The target is an HTH LytTR-type domain-containing protein from Eubacteriales.

Target sequence: MEDRFIVLKFKGEVRKIIPQEIVFVEQNLRKVLFHLNSEVCGTYGKIENYVEHLPREFYQCNKSYVINLDKVVKMGNQVIYFSDGKDIRIGRQSFHGAKKAFLKFASQSES

Starting minibinder sequence: RRYLRVDQHEIVSPASEEMTLDKIKAEVVKNFGVEEVLSVEAAKGEDAEGPYLEVNMKVIAEGKERKVWAFLSKKGGFYTLRIRMSSTYEDQ

Structure prediction before any mutation:
Amino acid sequence: MEDRFIVLKFKGEVRKIIPQEIVFVEQNLRKVLFHLNSEVCGTYGKIENYVEHLPREFYQCNKSYVINLDKVVKMGNQVIYFSDGKDIRIGRQSFHGAKKAFLKFASQSES
Amino acid sequence: RRYLRVDQHEIVSPASEEMTLDKIKAEVVKNFGVEEVLSVEAAKGEDAEGPYLEVNMKVIAEGKERKVWAFLSKKGGFYTLRIRMSSTYEDQ
Repeated sequence: MEDRFIVLKFKGEVRKIIPQEIVFVEQNLRKVLFHLNSEVCGTYGKIENYVEHLPREFYQCNKSYVINLDKVVKMGNQVIYFSDGKDIRIGRQSFHGAKKAFLKFASQSES
Repeated sequence: RRYLRVDQHEIVSPASEEMTLDKIKAEVVKNFGVEEVLSVEAAKGEDAEGPYLEVNMKVIAEGKERKVWAFLSKKGGFYTLRIRMSSTYEDQ
């Protein structure tokens, strides 16, 4: 079984980000925001530097959003709804791709 | 286990002192124990918070190829240089 996580090290402080805590990842100007179950963890950087290190349930919708398909509960009208009550709105083309990925992921999550 | 480690550093200096690309490279080398610089790409940009310089580097540090992201911005008479070096590790 494959385990992946992110370690942020700054000024003697070490923070571990566990993918199962991530609902979605957002690029907001100069910061990457990890939207976790109960908080948001932000760091300066680019979302693409993190996306390749996330496990397979993560899907990049566009340059601004990477979603955890395991946390998606509903999609409709260009809105993606997450299990923690959050939602995001994305463009039409990105939404069609995300919906396709969600349906594929849901069909493969058996067992 | 597989993880991404991001080592972070920040430098603040007076804006009266010029922050050249060579100085940015030197700060990266000094702060992350860089053995060799393989490539450097710099790009100017601007967002809602103002102009910036973004520098992407590939380096050898601790015998391993690593990615560096450096971001220079100016506010309140000071330059702030934010540096991130990322490495992938596999754990048995």

Every structure and binding outcome here is a computed prediction, not a measurement.

## Design 1: position 1

The starting binder is our first reference. The edit is R to F at position 1, where the arginine rests against target F5, near the like-charged K16. Upon this edit, the complex is predicted to form far less readily. No reliable pose emerges, so contacts cannot explain the loss.

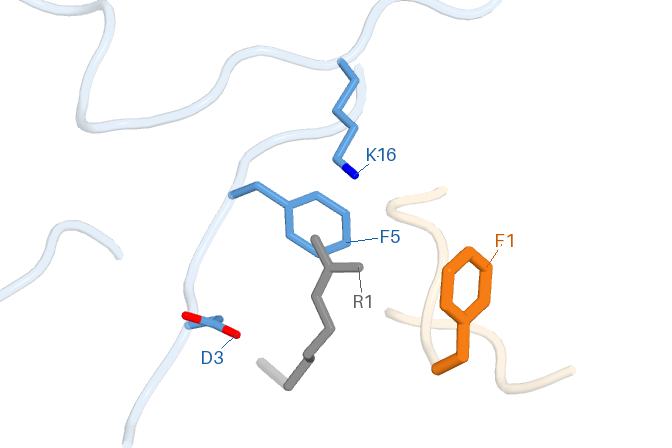
R to F at position 1, overlaid on the reference pose, with the old side chain gray, the new one orange, and target D3, F5 and K16 blue. Each close-up shows one of several predicted models, with close polar atoms joined by dashes; some don't hold up in repeat predictions, and the text doesn't count them.

## Design 2: position 71

F to S at position 71 replaces a ring that lies against target R30. The binder is now predicted to bind far less readily. Its placement is uncertain, but serine may be too small to support the arginine.

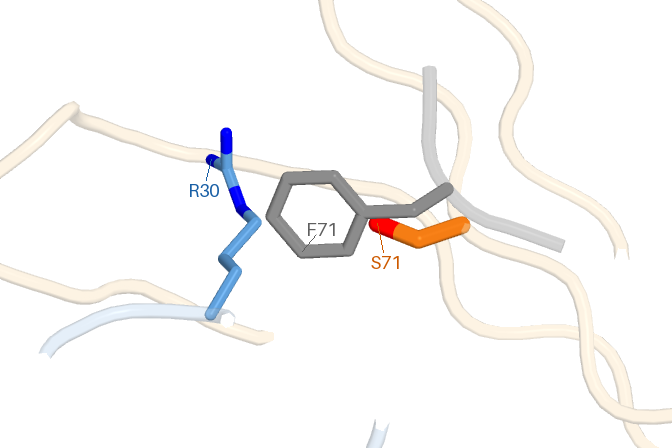
F to S at position 71, beside target R30.

## Design 3: positions 3, 73 and 82

The edits are Y to W at position 3, S to K at 73 and R to Q at 82. Binder Y3 contacts target F5 and V7, S73 grazes target R30, and R82 leans on target Y44. Introducing all three sharply lowers predicted affinity. The model finds no convincing pose, and no single edit can be blamed.

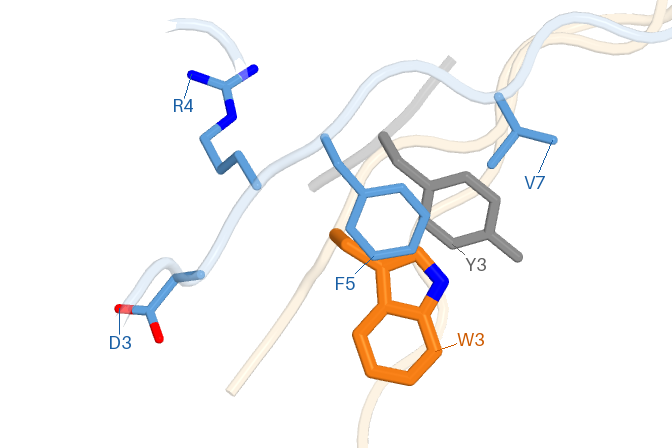
Y to W at position 3, with target D3, R4, F5 and V7.

## Design 4: position 84

R to Q at position 84 changes a residue that hydrogen-bonds to the backbone of target Y44. Compared with the reference, this binder shows a predicted gain in affinity and becomes the new reference. Glutamine keeps the bond, perhaps more cheaply because it is shorter and uncharged. Elsewhere, binder L4 gains contact with target I6, while binder Q8 and W69 lose packing against target K9 and K46, respectively.

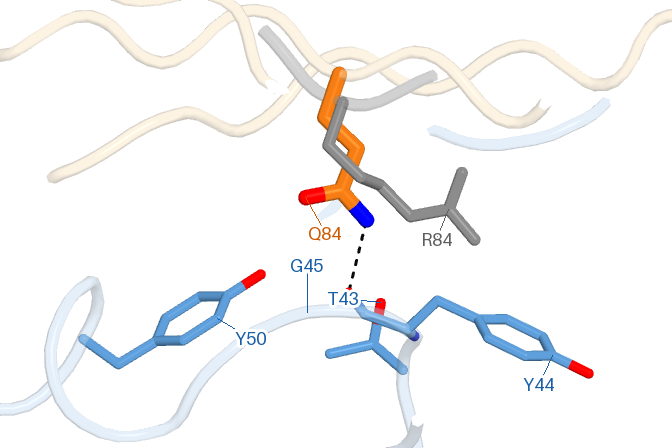
R to Q at position 84, with target T43, Y44, G45 and Y50.

## Design 5: position 54

E to D at position 54 shortens an acid that forms a salt bridge with target K46. The edit leaves the predicted association about the same, and the reference stays. Aspartate keeps the bridge, suggesting that either length serves.

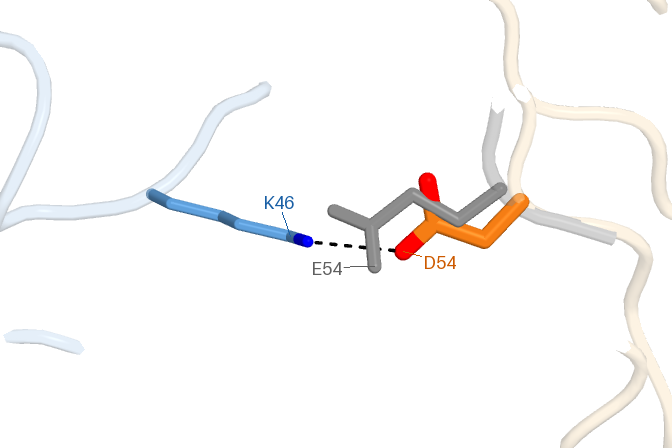
E to D at position 54, beside target K46.

## Design 6: position 82

R to I at position 82 replaces an arginine that both packs against and hydrogen-bonds to target Y44. With this edit, the modeled complex forms about as readily, and the reference is unchanged. Isoleucine retains only the packing, so the hydrogen bond seems dispensable.

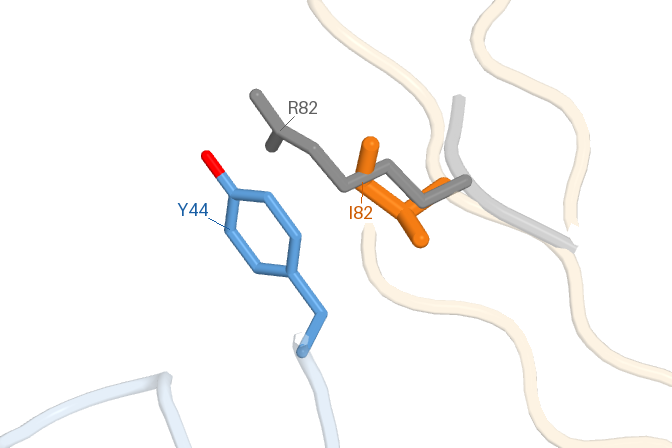
R to I at position 82, beside target Y44.

## Design 7: position 9

H to L at position 9 alters a first-strand residue that only brushes target F10. The binder is now expected to bind less readily. Leucine makes the same glancing contact, which leaves the loss unexplained.

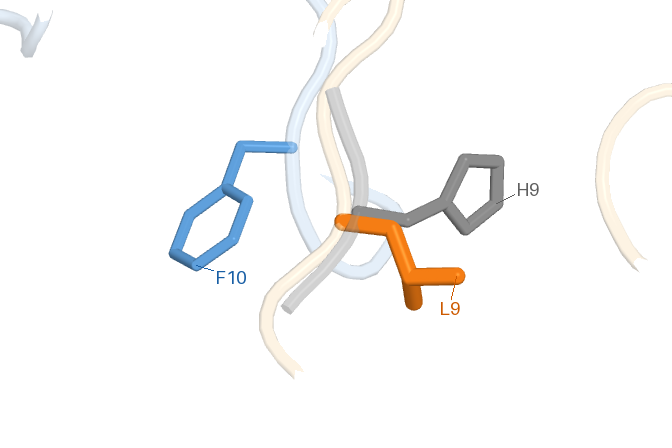
H to L at position 9, beside target F10.

## Design 8: position 5

R to V at position 5 replaces a first-strand arginine lying against target V7 and the positively charged K9. Introducing valine raises predicted affinity, and the edit joins Q84 in the reference. Valine touches both target residues, although binder Y3 loses target V7. Relief of charge repulsion is the likely reason, perhaps helped by valine's preference for strands.

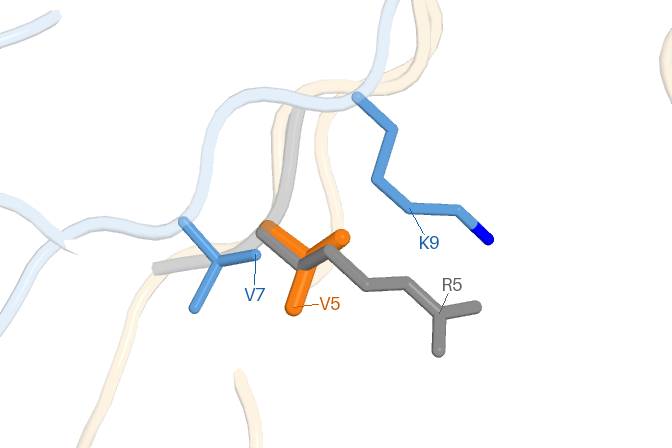
R to V at position 5, with target V7 and K9.

## Design 9: position 82

R to H at position 82 again changes the arginine that touches and hydrogen-bonds to target Y44. This binder shows essentially no change in computed affinity, so the reference stands. Like isoleucine, histidine packs against the tyrosine without the bond, which appears sufficient.

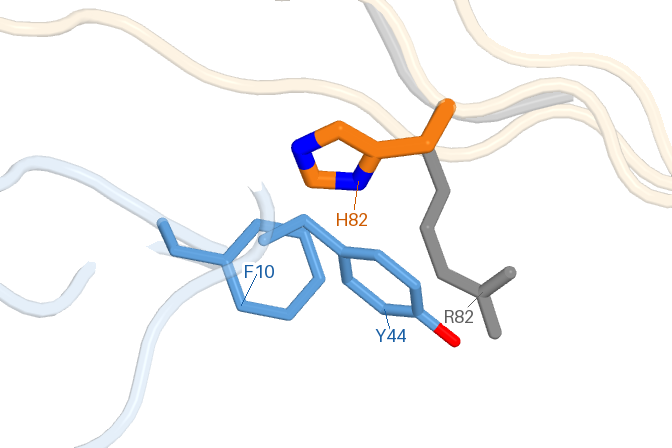
R to H at position 82, with target F10 and Y44.

## Design 10: positions 9, 73 and 82

The edits are H to F at position 9, S to N at 73 and R to K at 82. Binder H9 and S73 skim target F10 and R30, respectively, while R82 engages target Y44. Relative to the reference, the trio greatly weakens the predicted association.

Binder F9 still only skims its partner, N73 has no lasting contact, and K82 keeps packing without the hydrogen bond. Despite some new contacts elsewhere, binder loop residues D47 and E49 lose packing around target L29 and R30. That may contribute, but the edits' effects cannot be separated.

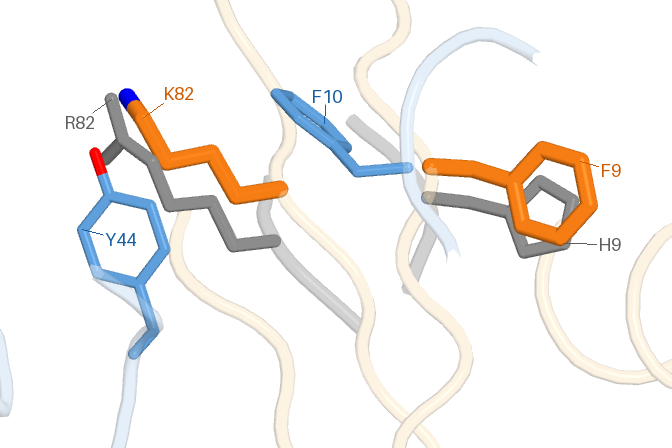
R to K at position 82 and H to F at position 9, with target F10 and Y44.

## Design 11: positions 52, 69 and 76

The edits are Y to F at position 52, W to L at 69 and G to D at 76. Binder Y52 grazes target R30, W69 covers target Y44 and G45, and G76 sits in a loop without a stable target contact. Upon these edits, the complex is predicted to form about as readily, and none is kept.

Binder F52 now packs against target R30, L69 retains target Y44, and D76 stays unengaged. Gains and losses may cancel: binder F71 reaches target Y44, for example, while binder E10 loses its salt bridge to target K11.

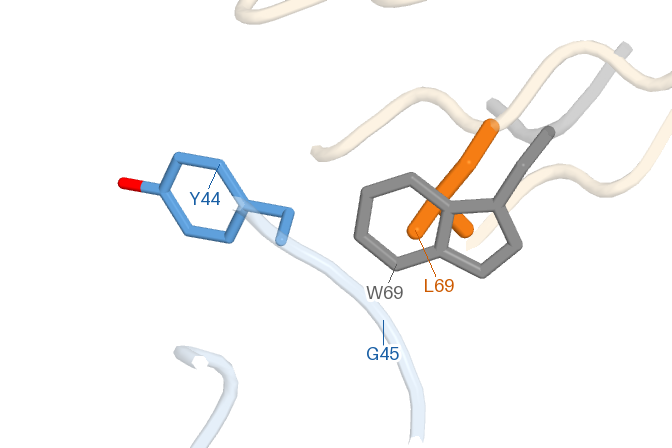
W to L at position 69, with target Y44 and G45.

## Design 12: position 54

E to K at position 54 reverses the charge paired with target K46. The binder now binds less readily in the prediction. Lysine finds no steady partner on the target. Since aspartate is tolerated, negative charge is probably what matters here.

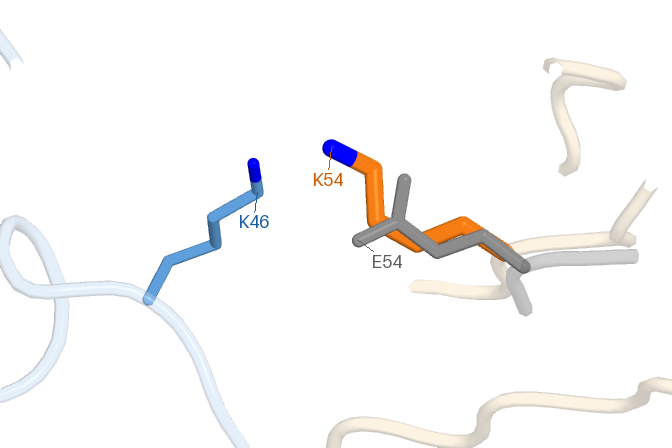
E to K at position 54, beside target K46.

## Design 13: position 47

D to Q at position 47 neutralizes a loop residue that lies against target R30 and forms a salt bridge with it. Introducing glutamine lowers predicted affinity. It scarcely reaches the arginine, and binder E49 loses its own bridge to that residue too. New polar contacts elsewhere apparently fail to compensate.

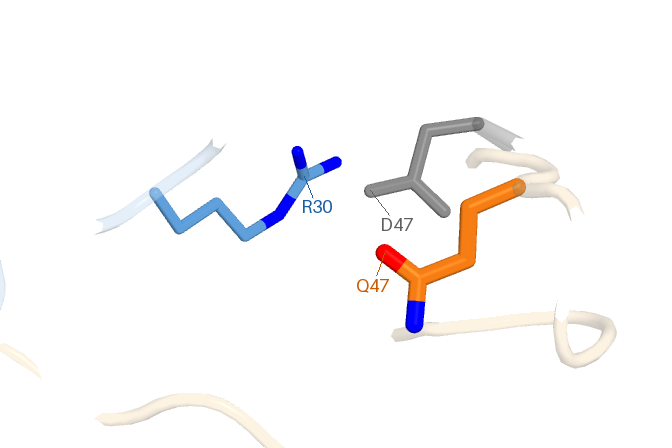
D to Q at position 47, beside target R30, with the old binder overlaid on the new pose.

## Design 14: position 3

Y to L at position 3 replaces a ring resting on target F5. Compared with the reference, this binder shows a loss of predicted affinity. Leucine touches both target F5 and V7, so lost partners are not the explanation. Tyrosine's flat shape may simply fit better.

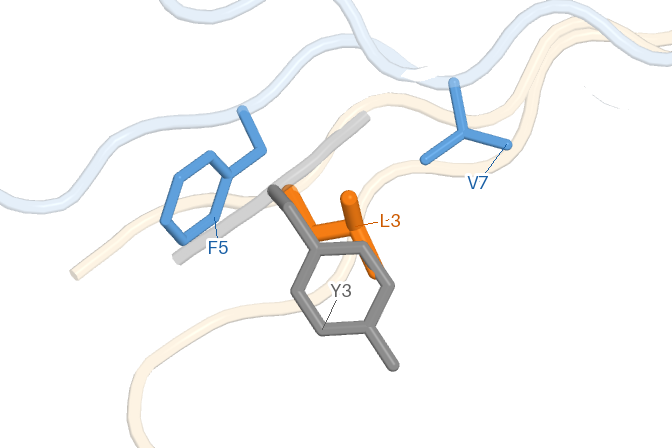
Y to L at position 3, with target F5 and V7.

## Design 15: positions 69, 82 and 86

The edits are W to L at position 69, R to H at 82 and S to L at 86. Binder W69 contacts target Y44 and G45, R82 engages the same tyrosine, and S86 has no consistent target partner. Together, the edits strengthen the predicted association, and all enter the reference.

Binder L69 now lies on target G45 and K46, H82 on target Y44, and L86 on target N49. The added packing at position 86 is a plausible cause, since the other edits appear in neutral designs, but no design isolates it.

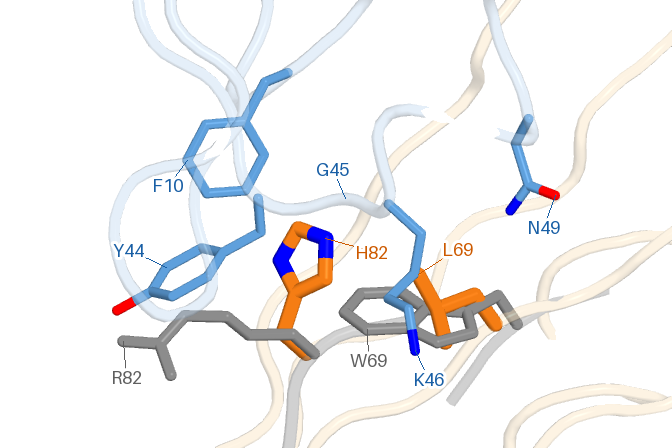
W to L at position 69 and R to H at position 82, with target F10, Y44, G45, K46 and N49.

## Design 16: position 6

V to R at position 6 changes a residue that pairs with the backbone of target V7 and K9 and nestles against target L8 and Y50. Upon this edit, the modeled complex forms less readily. Arginine keeps the pairing and adds hydrogen bonds to target T43 and the K9 backbone, but loses target Y50. A long, charged side chain probably suits this hydrophobic spot poorly.

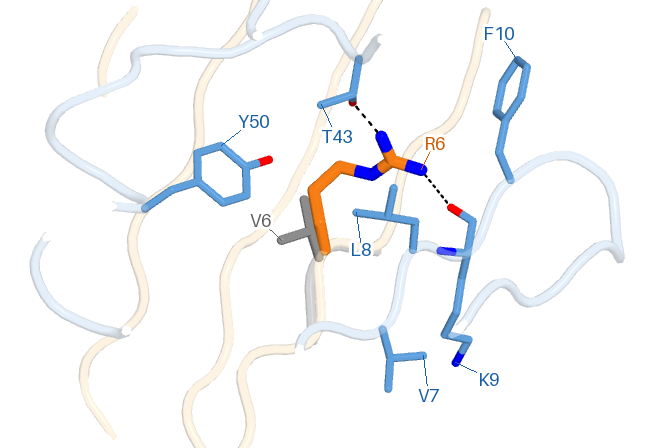
V to R at position 6, with target V7, L8, K9, F10, T43 and Y50.

## What the predictions favor

Design 15 is the best overall, with predicted binding far better than the start. It carries V5, L69, H82, Q84 and L86.

Final sequence: RRYLVVDQHEIVSPASEEMTLDKIKAEVVKNFGVEEVLSVEAAKGEDAEGPYLEVNMKVIAEGKERKVLAFLSKKGGFYTLHIQMLSTYEDQ

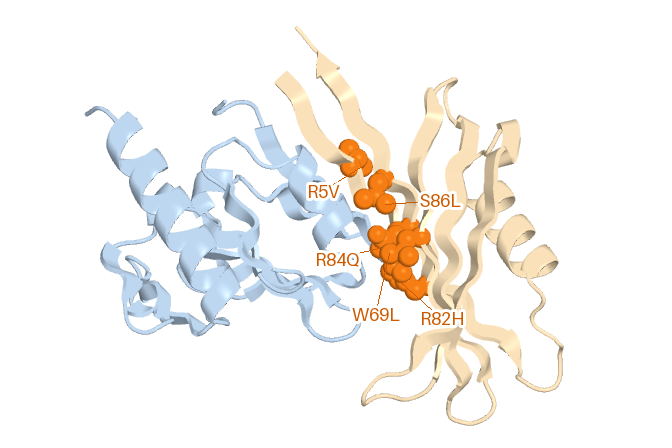
The final complex, with the target pale blue, the binder pale orange, and side chains that differ from the start as orange spheres.

The predictions favor a first binder strand that pairs with the target backbone from D3 to K9, through positions 2, 4, 6 and 8. Hydrophobic binder L4 and V6 meet target Y50. Along this strand, the preferred residues are arginine over phenylalanine at 1, tyrosine over leucine at 3, valine at 5 and 6, and histidine over leucine at 9.

Across the rest of the interface, they favor acids at binder 47 and 49 facing target R30, phenylalanine at 71 against that same arginine, and an acid at 54 facing target K46. Glutamine at binder 84 suits the backbone of target Y44, while position 82 accepts arginine, isoleucine or histidine against that tyrosine. Leucines at 69 and 86 are supported only in combination with other edits.

The predictions argue against positive charge at binder 5, 6 or 54, against neutralizing position 47, and against trading the ring at 71 for a small polar side chain.